# Designing a nanobody against Fokinia ribosome-binding factor A

A single phenylalanine is the only aromatic residue in this site on ribosome-binding factor A from Fokinia. Around it lie aliphatic side chains and many charged and polar ones.

Target sequence, possibly one domain of the protein: MYNHYFKGQAPSNRQAMLAKAIRNEIALLAVRGELLEYGISGEEVTITGSNISRDLKNASVFVHINNFLNSKDSKENGNSAPYDLLLKNFENAKHFIRSKICAAMSMRYVPQLYFKRDHSIDALHEIDVVIRSLSN

Starting nanobody: EVQLVESGGGLVQAGGSLRLSCVASGITIKYKWMAWYRQPPGNERDWVATIMGFSTDYADSVKGRFTVSRDNAKNTLYLQMNSLEPEDTATYYCWDHRTNIWGQGTLVTVSS

Folding the sequences together gives this model.
């Protein structure tokens, strides 16, 4: 379960519904190839979730590069450079994404979007890699 | 069959330039995350440059001298290497993130 939650506080039903809708719309844009020109490919990137503030004005959107930790290159790079490039690409795409959300959800105001790496999947992947290496 | 084939390596004097090519077949590389790595003789493979869409990043040792680019129509990745130094001597590999496939490599030797 990759629902993002606030420590010590569950989101309201309205926050949860809007967060889910925002995550789903961005994921659809990626799958449809509408973000390709920004360097965001649905084959390589997963939108894992989002959180939205209580006033519904700010949304954190969590992203994951597929198979990032399966590659020895993430470790051998010794850096987060691919995520830095991906997050830069999302920032460049931000206004386009907000306009698409506005149109799809008939919203008068779309929250500001803050794109962040989803570190929780990194931990799960690391464990899975160790398990697979032991079975060989 | 997915294949990456590097070419353009060779012997060059310090200060010179080379352009490496990596032709992809069996996959489309348009806008996708690809990278160049190099392996100096007797050493581990080092990251050189990454391209993702039109965004690029470089190892500090090659910034300002190397440029990664891509021709989507030719399904080809390039590495333009200028102001070459003896420390740039290595076998250069292109890499595709999605498939985790490497090319066979092309040797670059920079003489002083």

All structures and changes in binding described here are computed, and none has been confirmed by measurement. Numbering is sequential along each chain, with no antibody scheme. Every mutation is in the binder, and each variant is built on and compared with the best design so far.

## 1. What does M52L do in CDR2?

Result: The variant ranks lower. Met52 packs against target Pro82, Leu85 and Leu86, with a backbone hydrogen bond to Asn89. Leucine yields no reliable pose, perhaps because its branched side chain fits less easily than flexible methionine.

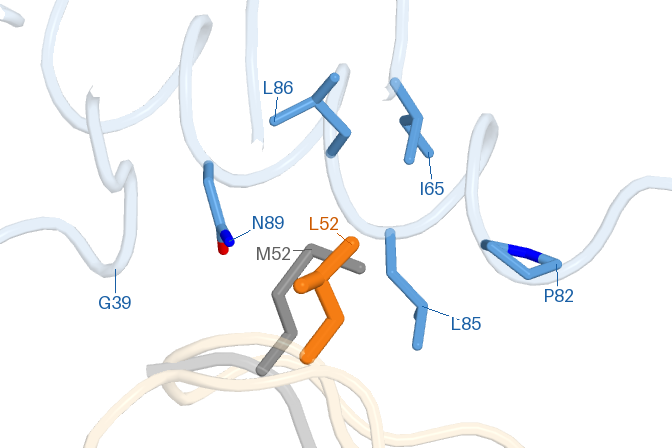
M52L near target Pro82, Leu85, Leu86 and Asn89, with the old side chain gray, the new one orange and target residues blue. In every panel, a dashed line is a polar contact in that particular model; the text counts only contacts that most of the models share.

## 2. How does S55R in CDR2 fare?

Result: The calculation strongly disfavors it. Ser55 hydrogen-bonds to target Asn89, whereas the arginine variant cannot be placed with confidence. A long, positive side chain may sit poorly near target Lys88.

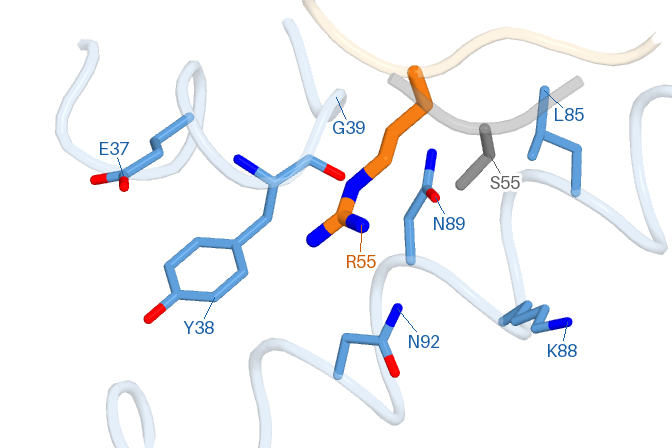
S55R beside target Leu85, Lys88, Asn89 and Asn92.

## 3. What follows from R98L in CDR3?

Result: The modelled interaction gets stronger, and this becomes the best design so far. Arg98 only grazes target Glu43 and Glu44, while leucine packs against both, probably using their nonpolar stems. In the framework, binder Tyr37 gains packing on target Lys72 and a hydrogen bond to Asp73, which binder Trp47 now also touches.

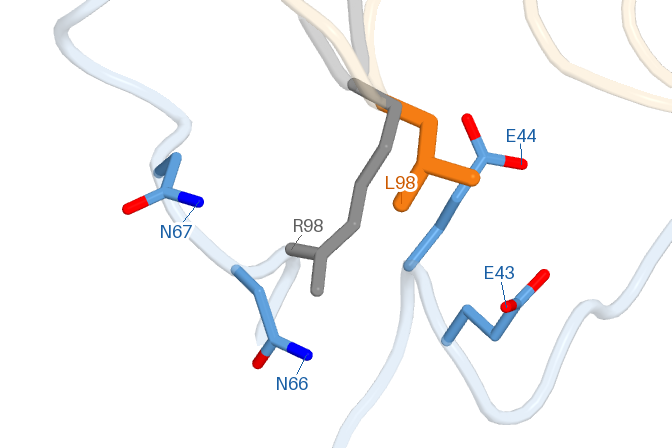
R98L with target Glu43, Glu44, Asn66 and Asn67.

## 4. What happens with M52F?

Result: The variant ranks lower. Phenylalanine keeps the contacts with target Leu85, Leu86 and Asn89 but trades Pro82 for Glu44 and Ile65. The pose shifts, and although new contacts form, binder Tyr31 leaves target Glu37 and binder Tyr37 leaves Lys72. The rigid ring seems to fit only by moving the nanobody.

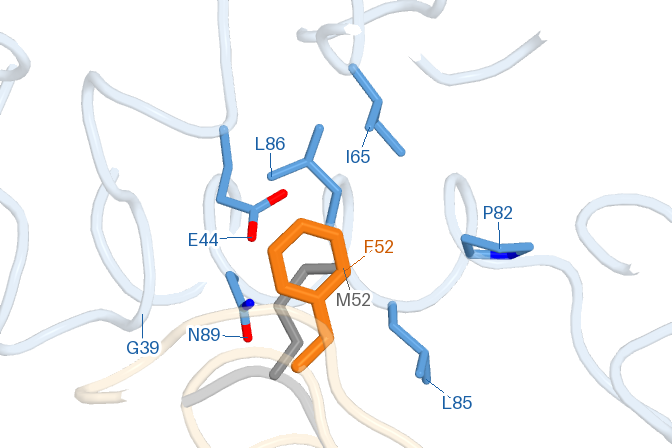
M52F among target Glu44, Ile65, Pro82, Leu85, Leu86 and Asn89.

## 5. How does L98G compare?

Result: It is expected to be a weaker binder. Leucine's packing on target Glu43 and Glu44 dwindles to a faint touch on Glu44. This suggests that leucine contributes a useful surface, beyond simply replacing arginine.

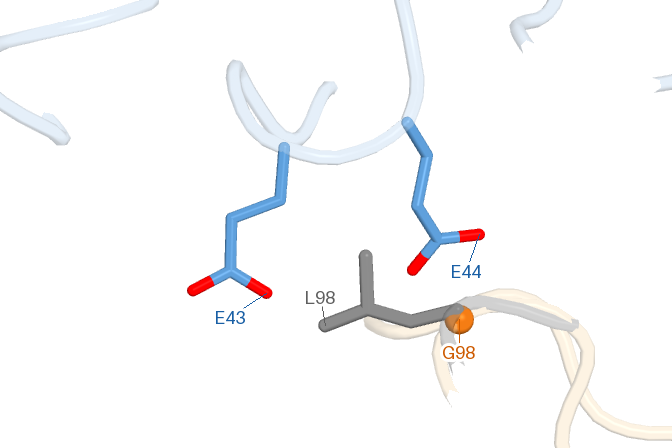
L98G opposite target Glu43 and Glu44.

## 6. What do W33N and S55A do together?

Result: The calculation disfavors the pair. In CDR1, Trp33 packs on target Ile65, Phe68, Ser71 and Pro82, and its backbone hydrogen-bonds to Glu44. Asparagine merely brushes target Glu44 and Asp73. Ala55 still touches target Leu85 but lacks serine's bond to Asn89. Either loss could matter.

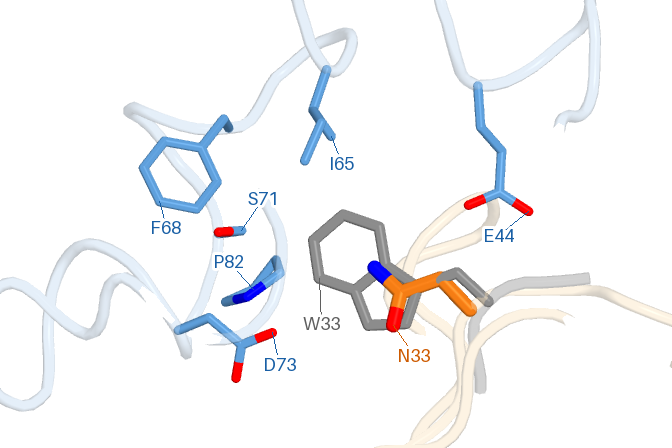
W33N with target Glu44, Ile65, Phe68 and Pro82.

## 7. What is the effect of T99R in CDR3?

Result: The ranking is essentially unchanged, and Thr99 stays. Neither side chain holds a lasting contact with the target, so the added charge apparently finds no partner.

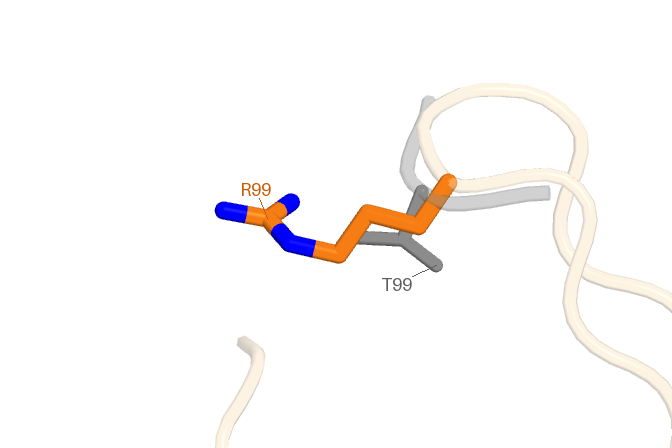
T99R, with no target residue close enough to draw.

## 8. How do W33L and S55L fare together?

Result: The variant ranks higher and becomes the best design so far, carrying both mutations forward. Leu33 keeps the backbone bond to target Glu44 and the packing on Pro82, giving up Ile65, Phe68 and Ser71. Leu55 packs on target Lys88 and Asn89, replacing serine's Leu85 contact and Asn89 bond.

Binder Lys32 gains packing on target Glu44, while Met52 loses its links to target Pro82 and Asn89. Nonpolar contact along the target's helix may help, but neither mutation can be credited alone.

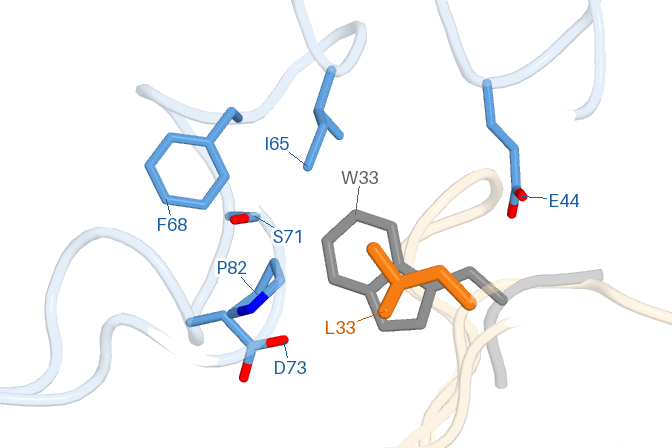
W33L with target Glu44, Ile65, Phe68 and Pro82.

## 9. What does T99N do?

Result: The calculation favors it, making it the best design so far. Like threonine, asparagine has no stable target contact. Binder Asp96 is no longer close to target Glu44, but binder Glu44 now approaches target Glu76, exchanging one pair of like charges for another. The contacts do not explain the gain.

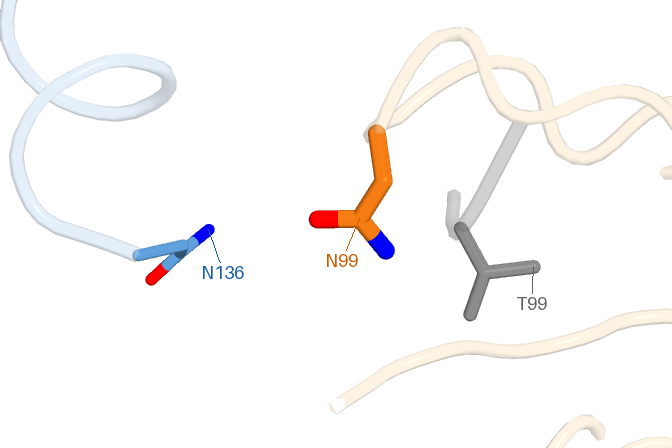
T99N with target Asn136.

## 10. What follows from L55H with H97W?

Result: The variant ranks far lower. In CDR3, His97 packs on target Ile65 and Phe68 and hydrogen-bonds to the Asn66 backbone, while Leu55 rests on target Lys88 and Asn89. With both replaced, no dependable pose emerges. Tryptophan may be too bulky here, though the change at 55 could also be responsible.

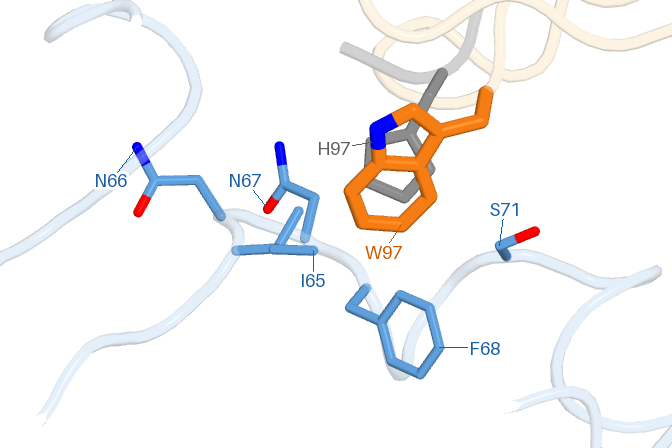
H97W among target Ile65, Asn66, Asn67 and Phe68.

## 11. How does L55E with L98R compare?

Result: The modelled interaction gets much weaker. Glu55 packs on target Leu85 and Lys88 and hydrogen-bonds to Asn92, but leaves Asn89. Arg98 forms a salt bridge with target Glu43, yet lacks leucine's packing on Glu44 and backbone bond to Asn67. The new polar contacts may not repay the cost of stripping water from charged groups.

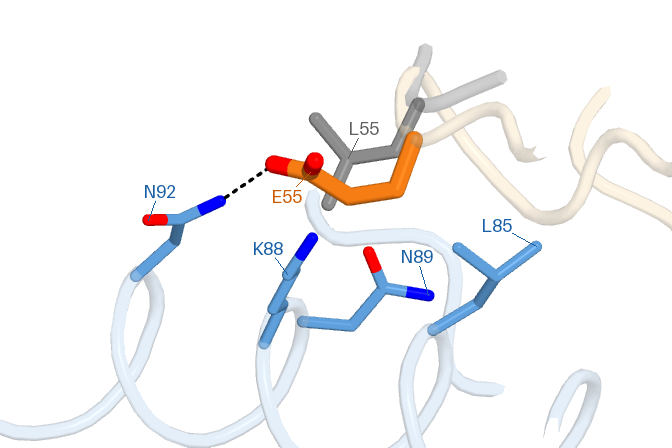
L55E beside target Leu85, Lys88, Asn89 and Asn92.

## 12. What happens with H97S and N99L?

Result: The pair ranks lower. Serine only skims target Ile65 and Asn67, losing histidine's packing and its bond to the Asn66 backbone. Leu99, like asparagine, has no persistent contact, and binder Tyr37 and Trp102 both leave target Lys72. Losing histidine is a plausible cause, but the mutations are not separated.

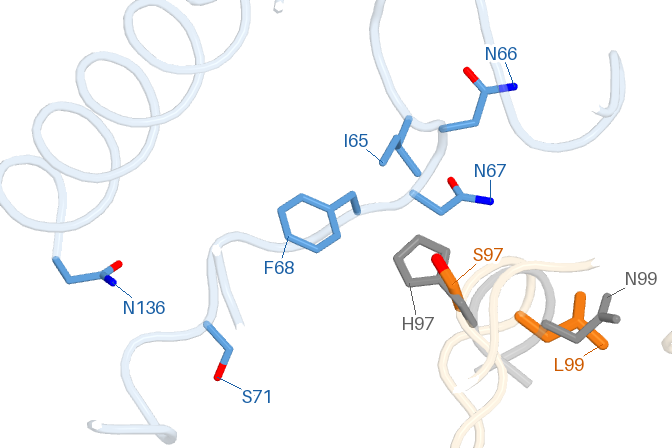
H97S and N99L with target Ile65, Asn66, Asn67, Phe68 and Asn136.

## 13. What is the effect of L33K?

Result: A much weaker binder is expected. Leu33 packs on target Pro82 and bonds through its backbone to Glu44, whereas lysine gives no trustworthy pose. Its charge may be poorly accommodated among target Pro82, Ile65 and Phe68, despite the acids nearby.

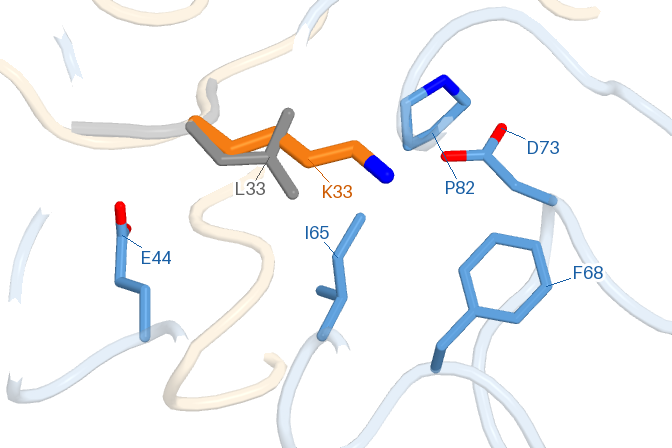
L33K, laid onto the earlier design's pose, with target Glu44, Ile65, Phe68, Asp73 and Pro82.

## 14. How does K32R in CDR1 fare?

Result: The calculation disfavors it. Arginine keeps lysine's salt bridge with target Glu43 and its packing on Glu44, so the local contacts offer no explanation. Farther away, binder Tyr37 loses its hold on target Lys72 and Asp73, hinting that the broader side chain disturbs the fit.

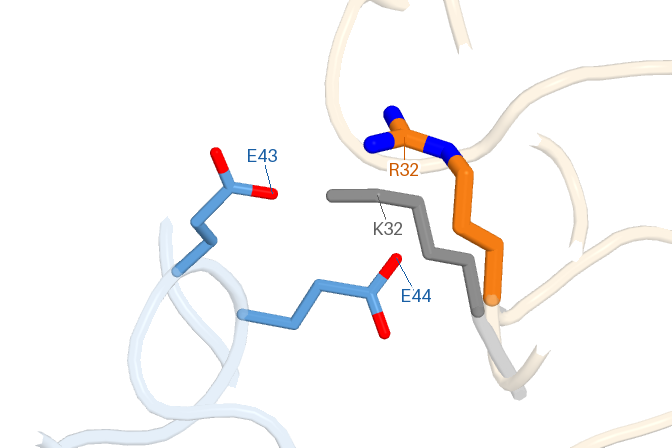
K32R opposite target Glu43 and Glu44.

## 15. What does Y31R do in CDR1?

Result: The variant ranks far lower. Both side chains pack on target Leu36 and Glu37, but arginine gains no salt bridge, and binder Leu98 loses its backbone bond to target Asn67. An aromatic ring may cover this patch better, though the contacts hardly account for so large a drop.

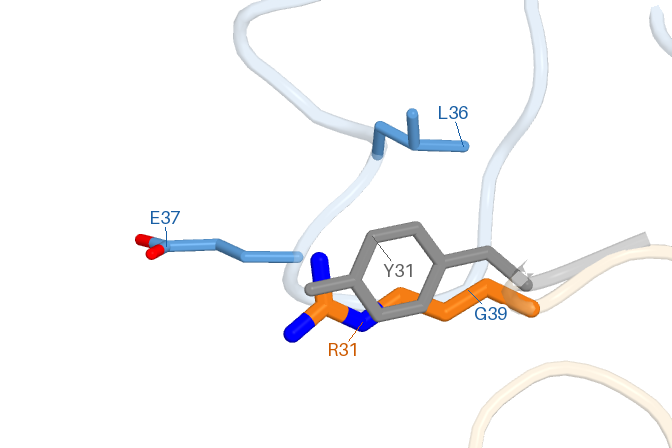
Y31R against target Leu36, Glu37 and Gly39.

## 16. What follows from M52Y?

Result: The modelled interaction becomes much weaker. Tyrosine packs on target Leu85 and Leu86 just as methionine does, so the contacts do not show why. Together with the leucine and phenylalanine variants, it suggests that this spot suits a slender, flexible side chain.

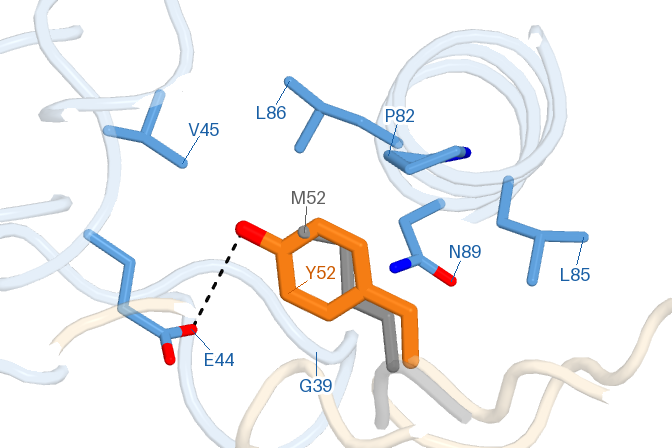
M52Y near target Pro82, Leu85, Leu86 and Asn89.

## 17. How does L98Y compare?

Result: It ranks about level, and Leu98 stays. Tyrosine preserves the packing on target Glu43 and Glu44 and the backbone bond to Asn67, although binder His97 loses its bond to target Asn66. The position seems to accept either an aliphatic or an aromatic surface.

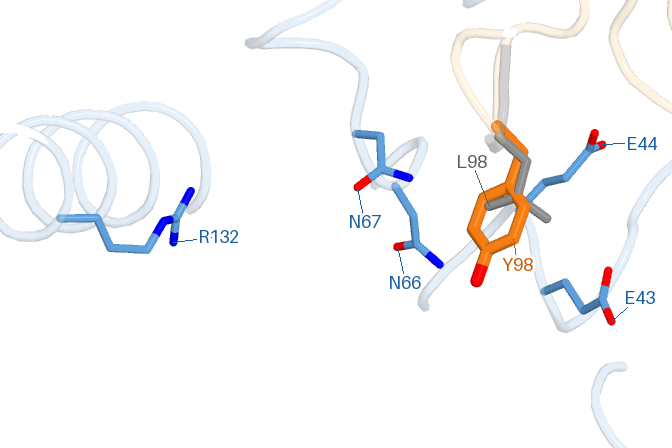
L98Y with target Glu43, Glu44, Asn66 and Asn67.

## 18. What do L33G and T50S do together?

Result: The pair is strongly disfavored by the calculation. Leu33 packs on target Pro82, and Thr50 in CDR2 on target Leu85. With both shortened, the pose is uncertain. Lost nonpolar surface or glycine's flexibility could be the cause.

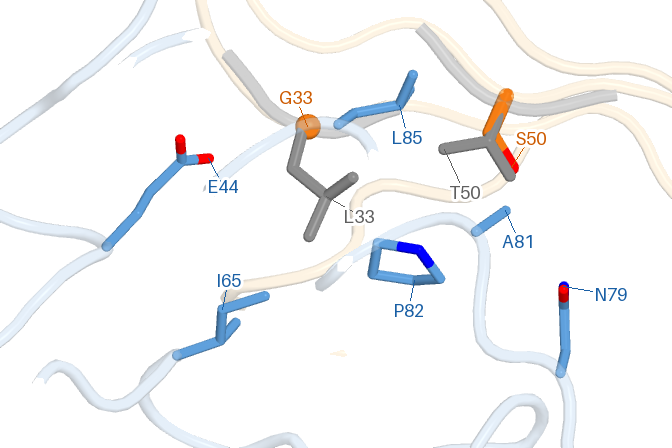
L33G and T50S, laid onto the earlier design's pose, with target Glu44, Ile65, Pro82 and Leu85.

## What this target wants from a binder

The best design overall is variant 9, which carries W33L, S55L, R98L and T99N. It ranks far above the starting nanobody, and its interface is predicted with confidence.

Final sequence: EVQLVESGGGLVQAGGSLRLSCVASGITIKYKLMAWYRQPPGNERDWVATIMGFLTDYADSVKGRFTVSRDNAKNTLYLQMNSLEPEDTATYYCWDHLNNIWGQGTLVTVSS

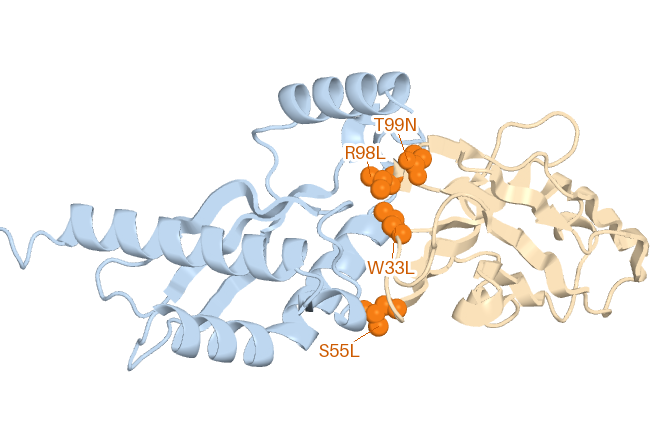
The final complex, with the target pale blue, the binder pale orange and side chains that differ from the start as orange spheres.

Along the target helix from Pro82 to Asn89, the predictions favor nonpolar packing: flexible Met52 on Leu85 and Leu86, supported by Thr50 and flanked by Leu33 and Leu55. The two binder leucines are favored as a pair.

At target Glu43 and Glu44, they favor a salt bridge from binder Lys32 and a sizeable uncharged side chain at 98, either leucine or tyrosine. They also favor keeping binder Tyr31 against target Leu36 and Glu37, and Asn99 for reasons that remain unclear. Binder His97 meets target Ile65, Asn66 and Phe68, and is probably worth keeping, though it is only changed alongside other positions. Binder Tyr37, Trp95 and Trp102 complete the modelled interface around target Lys72 and Asp73, but are never varied.

The calculations argue against branched or aromatic replacements at 52, positive charge at 31, 33 or 55, arginine at 32 or 98, and glycine at 98. Although the site is rich in acids, no variant that adds a positive charge is predicted to bind better.